# Designing a minibinder against a Rheinheimera MmcQ/YjbR family DNA-binding protein

Target sequence: MNSFAAVRQHCLAQAVSCEDFPFGPDIYVYKTHGKIFAILTEKDGVARVNLKAEPTEALMLRQLFSAVTPGYHMNKKHWNTLLLDGSVPDAEVQRQIEQSWQLVQPKRRRARAEQTV

Starting binder: SELSPKEERAIREFRRKLMEILREVRRGEKSLSEAVREISRELRELGRKVAGSKSGREIVRFFRMQFKKLVSEENMTQRQLEKFLEAAIDLAD

Predicted structure:
Amino acid sequence: MNSFAAVRQHCLAQAVSCEDFPFGPDIYVYKTHGKIFAILTEKDGVARVNLKAEPTEALMLRQLFSAVTPGYHMNKKHWNTLLLDGSVPDAEVQRQIEQSWQLVQPKRRRARAEQTV
Amino acid sequence: SELSPKEERAIREFRRKLMEILREVRRGEKSLSEAVREISRELRELGRKVAGSKSGREIVRFFRMQFKKLVSEENMTQRQLEKFLEAAIDLAD
């Protein structure tokens, strides 16, 4: 999972996922329902993925993993940059992608206790 | 460093202005050359308003660099400009 190709494939595997290049061919943008959930780049053989997280979780992840830093050139409250250097376990990389995808979903899933259907 | 409340307001205003430009471009009410001039102006204004933080400077530098690359393309299309605006609006939210 700690590679450009593996992260690219996992981003594409998310439901209602599409790949786009609004910032040119070197910046891979992944959207679901028109919302960006991942930005994947590779420069000088080094791959990075920008992922959205709840603000409290974003801070916690930066403390847990040296490869996780405040999102470069984006709102640092909601975005982290994940360096794909092998130091973050593969399952954790997958989890962060899936959480970012979940966070930008357009619909609220209501607890049944609040809505009797 | 984190964005100040004033800088956050500046980014929200910038986002609203980009949404207006995108709407006008989609409707054919604004030419691509007019849109490029207005986006360039808005990026310069944002840059002045958020210059007080490293975070604000990084955000503006990214958008200005990517926009310059886009407009340097020999055959920039309306769809390419719309994609840039859509993504910038989303990231500015």
């Amino acid at each position: 999972m700690n590679s450009f190709a593996a992260v690219r494939q996992h981003c594409l595997a998310q439901a209602v996922s599409c790949e786009d290049f609004p910032f040119g061919p070197d910046i891979y943008v992944y959207k679901t329902h028109g919302k960006i959930f991942a930005i994947l780049t590779e420069k000088d053989g080094v791959a990075r993925v920008n992922l959205k997280a709840e603000p409290t979780e974003a801070l916690m992840l930066r403390q847990l993993f040296s490869a996780v830093t405040p999102g470069y050139h984006m709102n640092k409250k909601h975005w982290n940059t994940l360096l794909l250097d092998g130091s973050v376990p593969d399952a954790e990389v997958q989890r962060q992608i899936e959480q970012s995808w979940q966070l930008v979903q357009p619909k609220r899933r209501r607890a049944r206790a609040e809505q009797t259907v | 460093s984190e964005l100040s409340p004033k800088e956050e307001r500046a980014i929200r205003e910038f986002r609203r202005k980009l949404m207006e430009i995108l709407r006008e471009v989609r409707r054919g009410e604004k030419s691509l050359s007019e849109a490029v001039r207005e986006i360039s102006r808005e990026l310069r204004e944002l840059g002045r308003k958020v210059a007080g933080s490293k975070s604000g400077r990084e955000i503006v530098r990214f958008f200005r660099m990517q926009f310059k690359k886009l407009v340097s393309e020999e055959n920039m299309t309306q769809r390419q400009l719309e994609k840039f605006l859509e993504a910038a609006i989303d990231l500015a939210d």

All structures and effects on binding here are computed estimates, untested by experiment.

## Helices 3 and 4 against the target's loops

Problem: Binder S55 rests against target K76, F84 against target F23, and A87 against target P22 and F23. Would S55Y/F84I/A87I make a stronger or weaker binder?

Solution: Much weaker, by prediction. The model finds no reliable placement for this mutant, so no single mutation can be blamed. The starting sequence remains the working design, which only a predicted gain replaces.

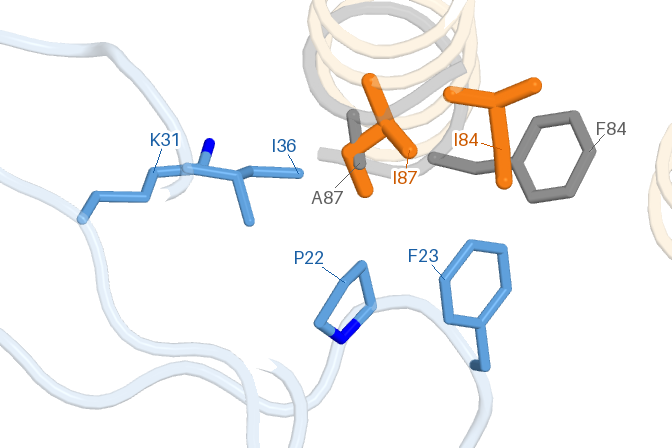
A87I and F84I near target P22, F23, K31 and I36, with old side chains gray, new ones orange and target residues blue. Dashes in these pictures mark polar contacts in a single prediction; only those that persist from model to model count as bonds in the text.

Problem: Binder E58, on helix 3, lies against target Y72 and forms a salt bridge with target K76. Would swapping in E58D improve our hit?

Solution: No, it is predicted to be a lateral move. Aspartate keeps both interactions, suggesting that a shorter acid can still reach the lysine.

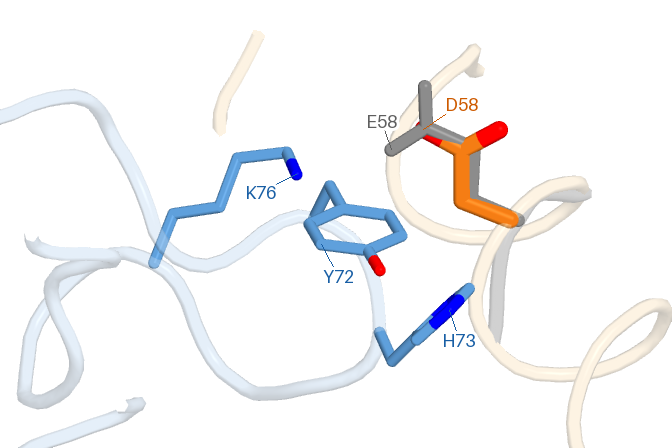
E58D with target Y72, H73 and K76.

Problem: Alongside E58 and its salt bridge, binder F62 nestles against target F23, I27 and H73, while binder E86 grazes target K31. E58P/F62H/E86L would impair recognition. True?

Solution: True, modelled recognition suffers badly. P58 and L86 make no lasting contact, and H62 only brushes target I27. Proline can disrupt a helix and histidine is more polar than phenylalanine, so either may contribute.

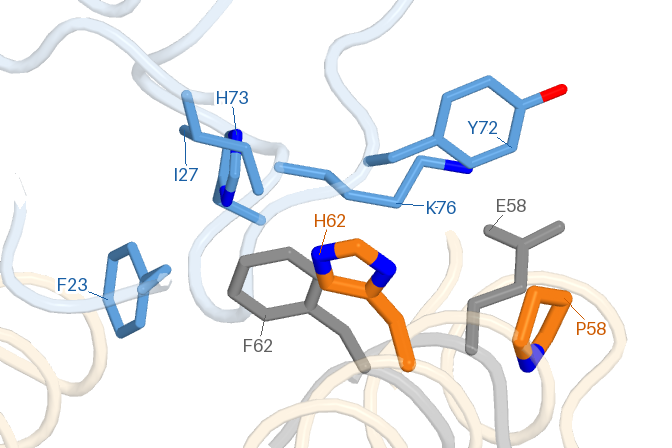
F62H and E58P with target F23, I27, Y72, H73 and K76.

Problem: Binder A87, on helix 4, sits against target P22 and F23. Is there any binding penalty from A87I alone?

Solution: Yes, a large predicted penalty, with no dependable bound structure. The likely reason is space: alanine's methyl group fits close to this loop, where branched isoleucine may push the helix away. This mutation could suffice to explain the first mutant's result.

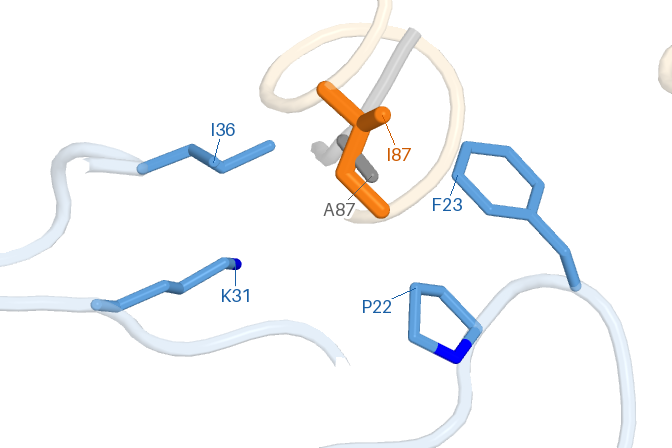
A87I with target P22, F23, K31 and I36.

## The end of helix 4 and target K35 and I36

Problem: Binder D90 touches target K35 and I36 and hydrogen-bonds to the I36 backbone. Binder E58 pairs with target K76, and F62 meets target F23, I27 and H73. Would E58H/F62Y/D90W bind more strongly or more weakly?

Solution: Far more weakly, the model predicts, and it cannot settle on a binding arrangement. Two interacting acids disappear and positions 62 and 90 gain bulk, but these effects cannot be separated.

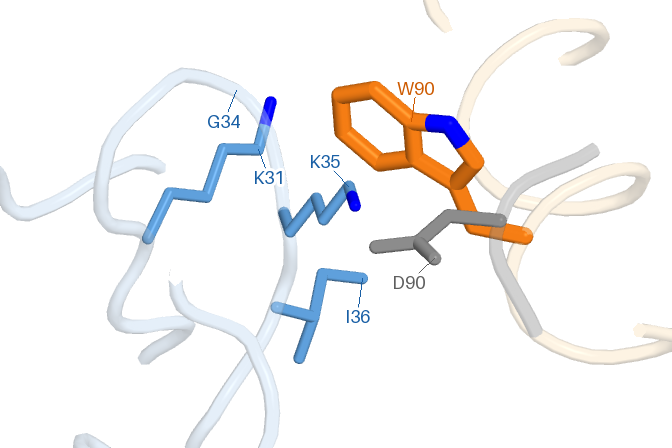
D90W with target K31, G34, K35 and I36.

Problem: Binder F84 contacts target F23, E86 skims target K31, and the terminal D93 forms a salt bridge with target K35. Would F84Y/E86Y/D93Y improve on the working design?

Solution: No, it is a major predicted setback. Y84 still meets target F23, but Y86 has no stable partner and Y93 merely grazes target N75. Removing acids near target lysines is a plausible cause, though neither change is isolated.

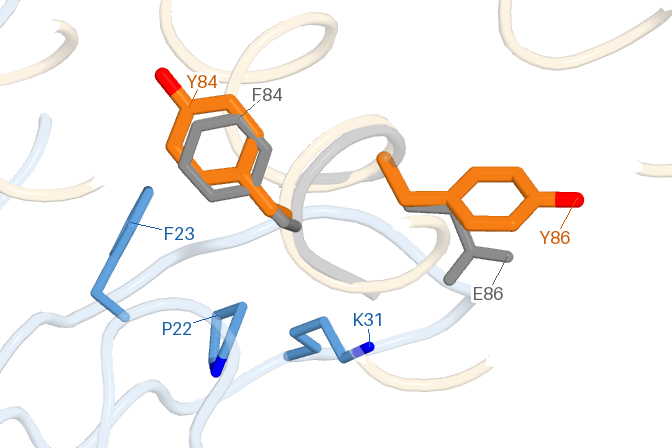
F84Y and E86Y with target P22, F23 and K31.

Problem: Binder D90 lies against target K35 and I36, bonding to the latter's backbone. D90E would impair recognition. True?

Solution: True, predicted recognition declines. Glutamate preserves those contacts, and binder R15 even stops sitting close to the like-charged target K35. The contacts don't explain the loss, though the extra methylene may fit less comfortably.

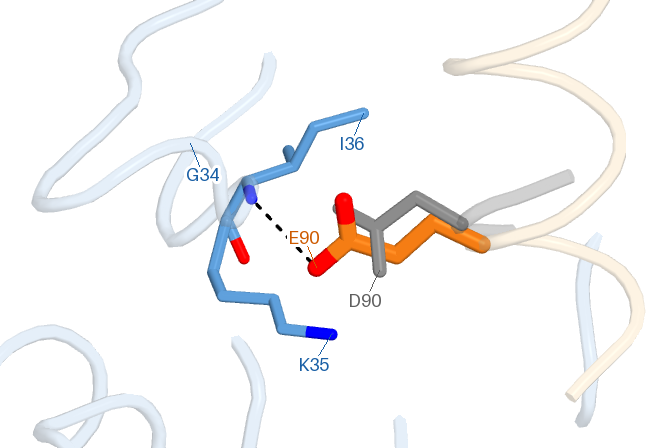
D90E with target G34, K35 and I36.

## Helix 3 along the target's F23 and H73 loops

Problem: Binder F63 makes only glancing contact with target F23. Does F63M carry a binding penalty?

Solution: Yes, the model predicts one. Methionine holds no consistent contact with the target. Perhaps a rigid ring fills this space better than a flexible chain.

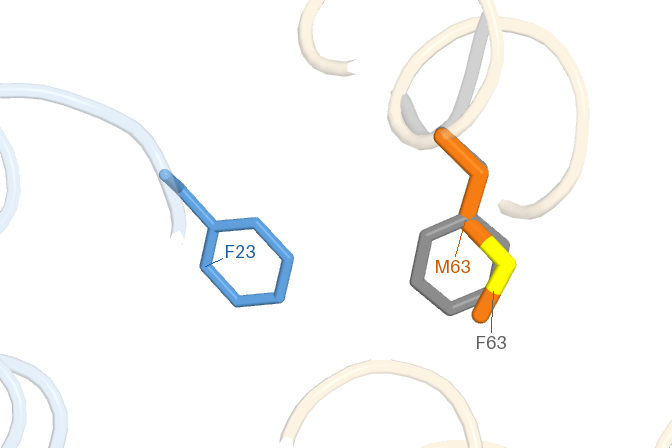
F63M beside target F23.

Problem: Binder Q66 leans on target F23. Would Q66R give a stronger or weaker binder?

Solution: Stronger, by prediction. Arginine lies against target F23 and I27, hydrogen-bonds to the F23 backbone and forms a salt bridge with target D26. It probably suits this loop because its long stem covers nonpolar surface while its charged tip reaches polar partners. Q66R joins the working design.

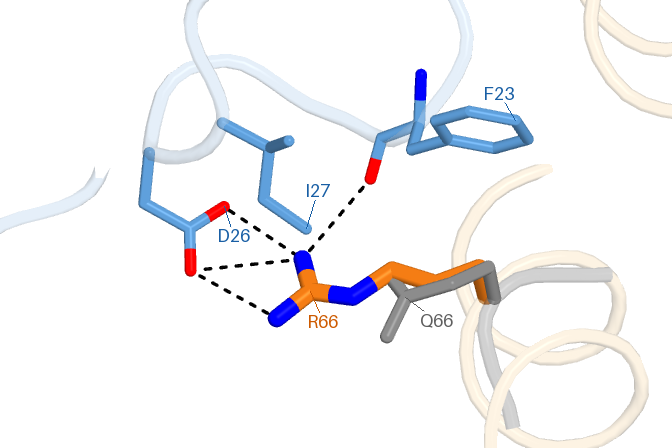
Q66R with target F23, D26 and I27.

Problem: Binder S55 touches target K76, while L32 on helix 2 and A92 on helix 4 have no regular target contact. Would switching to L32K/S55E/A92L improve our hit?

Solution: No, the computed change is lateral. E55 touches target K76 without forming a salt bridge, and K32 and L92 gain no partners. Binder I59 loses its contact with target M74. None of these mutations is adopted here.

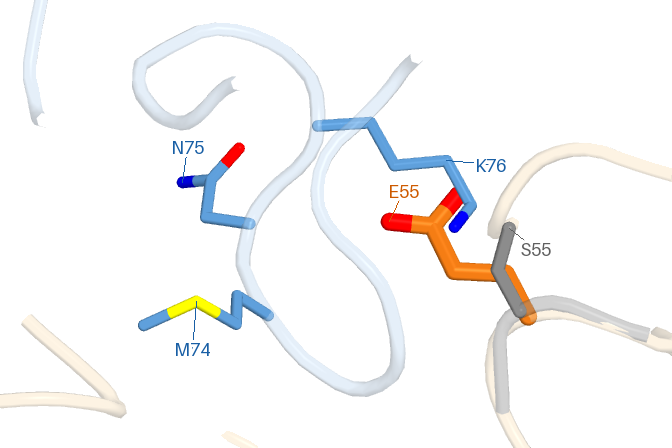
S55E with target M74, N75 and K76.

Problem: Binder I59 sits against target H73 and M74, and both F63 and F84 now rest on target F23. I59L/F63H/F84M would impair recognition. True?

Solution: True, modelled recognition drops. H63 and M84 still reach target F23, but L59 only grazes target Y72, and binder E58 loses its salt bridge to target K76. Leucine's different branching may shift this end of helix 3, although the other mutations could share the blame.

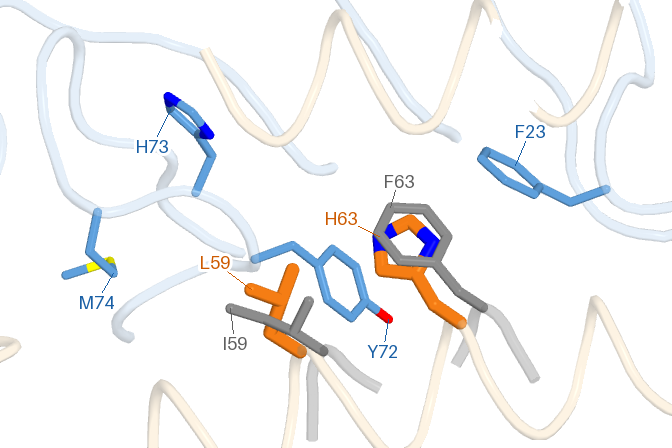
I59L and F63H with target F23, Y72, H73 and M74.

Problem: Binder F63 presses against target F23. Any binding penalty from F63Y?

Solution: None is predicted, and no bonus either. Tyrosine keeps no steady hold on the target here, so the contacts don't explain the unchanged result. The working design keeps F63.

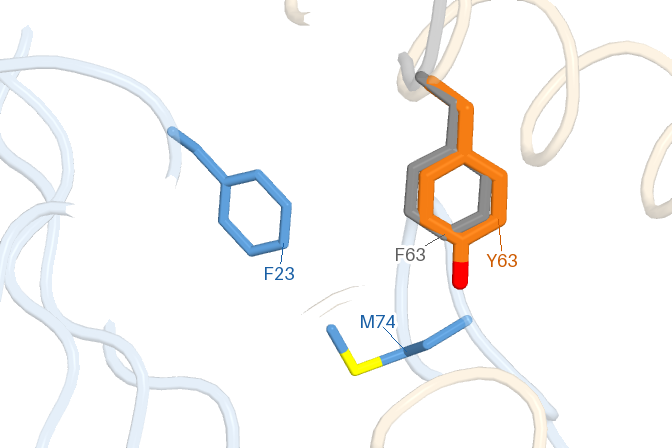
F63Y with target F23 and M74.

Problem: Binder F63 touches target F23, while L32 and A92 lack stable target contacts. Would L32K/F63Y/A92L together make a stronger or weaker binder?

Solution: Stronger, the model predicts. Y63 now lies against target F23 and H73 and hydrogen-bonds to the H73 backbone. L92 brushes target H73 and N75, and the backbones of binder L91 and D93 gain hydrogen bonds to target N75. K32 still has no target partner, and binder I59 lets go of target M74.

F63Y alone was neutral, as was L32K/A92L with S55E, so the gain seems to need the combination. Possibly L92 helps seat the binder's tail and the tyrosine against the same loop. All three mutations join Q66R in the working design.

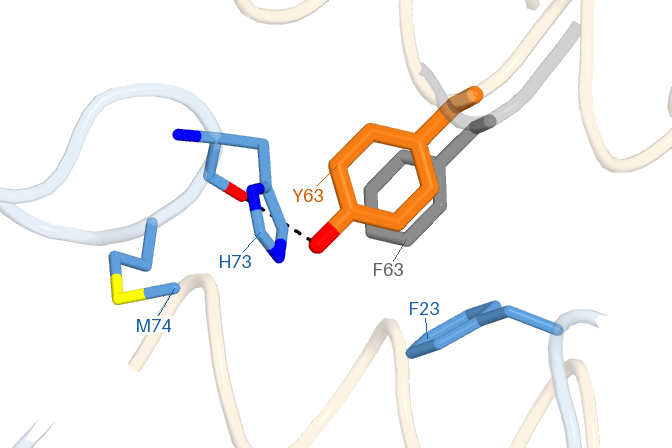
F63Y with target F23, H73 and M74.

## Across both contact helices

Problem: Binder E58 pairs with target K76, F62 meets target F23, I27 and H73, and L92 skims target H73 and N75. Would E58V/F62P/L92M improve our hit?

Solution: No, the predicted setback is severe. V58 touches target Y72 but cannot form a salt bridge, P62 keeps only target H73, and M92 has no lasting contact. Binder I59 loses target H73, and R66 loses its hydrogen bond and salt bridge. Such widespread losses would fit a proline distorting helix 3, though that is not tested alone.

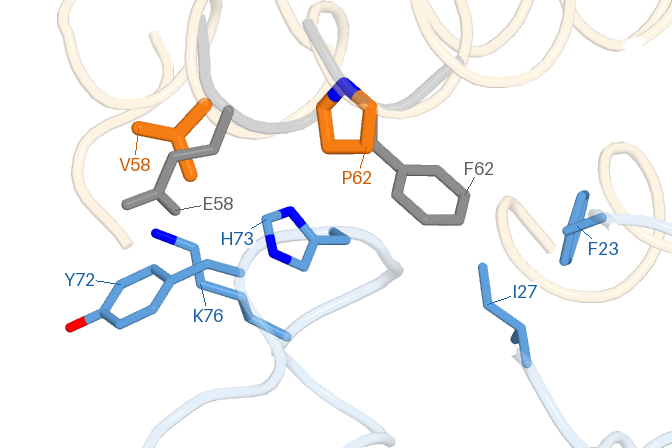
F62P and E58V with target F23, I27, Y72, H73 and K76.

Problem: Binder F84 rests on target F23. F84Y would impair recognition. True?

Solution: Not true; predicted recognition holds steady, and F84 stays. Tyrosine keeps the ring contact and apparently has room for its hydroxyl. This points to E86Y or D93Y in the earlier F84Y/E86Y/D93Y loss, although the working design has since changed.

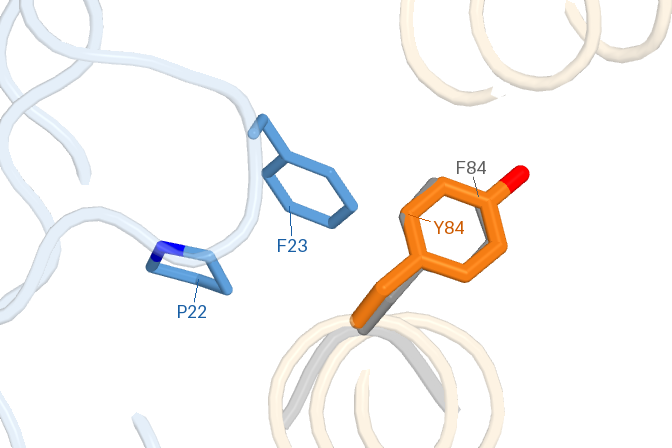
F84Y with target P22 and F23.

Problem: Binder S55 now only grazes target K76, F62 contacts target F23, I27 and H73, and D90 touches target I36 and bonds to its backbone. Any binding penalty from S55P/F62Y/D90S?

Solution: Yes, a heavy one in the model. P55 settles against target K76, but Y62 retains only target H73, and S90 touches target I36 without the hydrogen bond. A hydroxyl may be unwelcome in the largely nonpolar site at 62, and serine may be too short at 90.

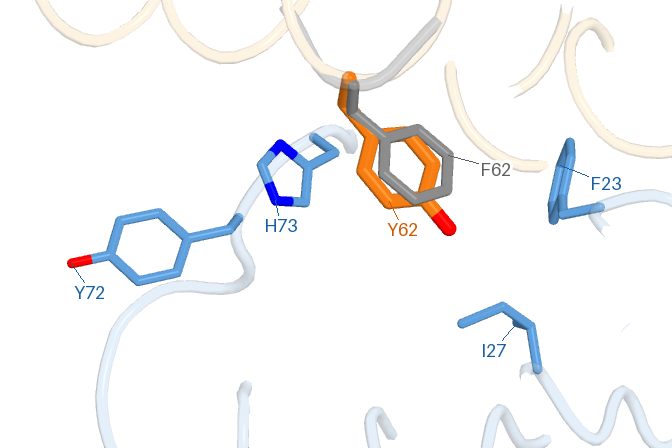
F62Y with target F23, I27, Y72 and H73.

Problem: Binder R66 engages target F23, D26 and I27, D90 bonds to the target I36 backbone, and the D93 backbone bonds to target N75. Would R66L/D90E/D93E bind more strongly or more weakly?

Solution: Much more weakly, by prediction. Both glutamates keep their hydrogen bonds, but L66 offers only nonpolar contact with target F23 and I27. Binder K69 takes over the pairing with target D26, while binder F62 loses target F23 and binder K83 packs less closely with target D20. Losing arginine's polar tip likely adds to the cost seen earlier for D90E.

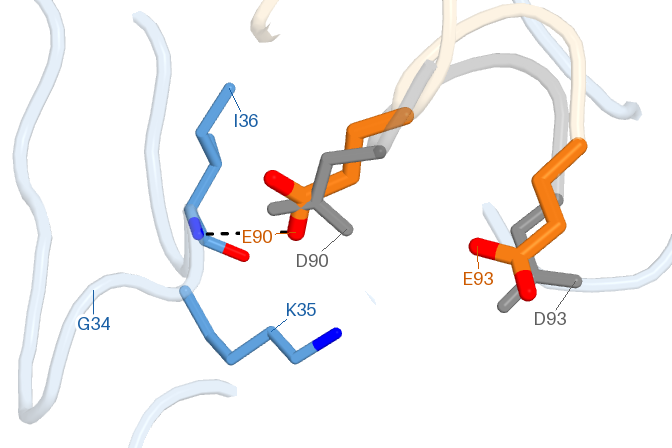
D90E and D93E with target G34, K35 and I36.

Problem: Binder E8, on helix 1, brushes target K77. Binder F62 meets target F23, I27 and H73, and A87 meets target P22 and F23. Would E8A/F62H/A87K improve on the working design?

Solution: No, it is a large predicted setback, and no trustworthy complex emerges. As with isoleucine, a longer side chain at 87 may crowd the target loop, and F62H could compound the problem.

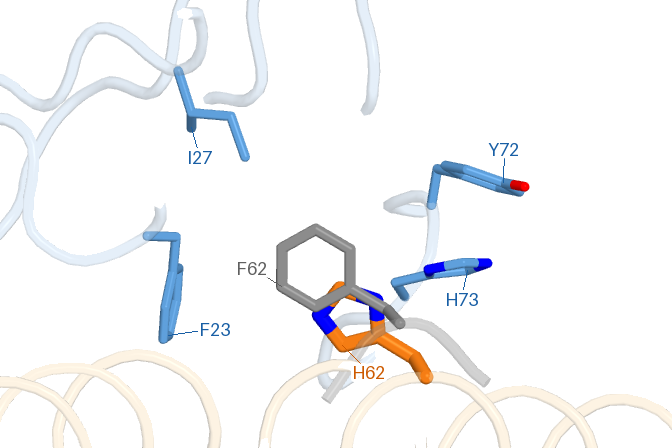
F62H with target F23, I27, Y72 and H73.

## What this target wants

The best design carries L32K/F63Y/Q66R/A92L. It has a confidently modelled interface and is predicted to bind far better than the start.

Final binder: SELSPKEERAIREFRRKLMEILREVRRGEKSKSEAVREISRELRELGRKVAGSKSGREIVRFYRMRFKKLVSEENMTQRQLEKFLEAAIDLLD

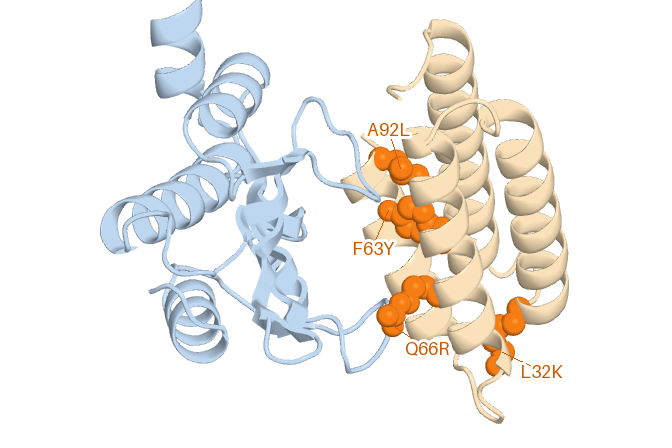
The final complex, with the target pale blue, the binder pale orange and side chains that differ from the start as orange spheres.

The predictions favor surrounding target F23 with binder F62, Y63, R66, F84, A87 and L91. Position 87 appears to need a small side chain, while 84 accepts phenylalanine or tyrosine. Every mutant replacing F62 fared far worse, though always with other changes. Binder L91, never mutated, also meets target I36, I39, M74 and W79, while I59 covers target H73.

Around this core, the models favor arginine at 66 for target D26 and the F23 backbone, aspartate at 90 for the target I36 backbone, and either acid at 58 for target K76. Binder K83 pairs with target D20. Tyrosine at 63 helps only alongside K32 and L92, a combination in which the binder's tail also bonds to target N75.

The predictions argue against bulk at 87, glutamate at 90 and methionine at 63. Less directly, they also discourage prolines in helix 3 and stripping acids from the end of helix 4.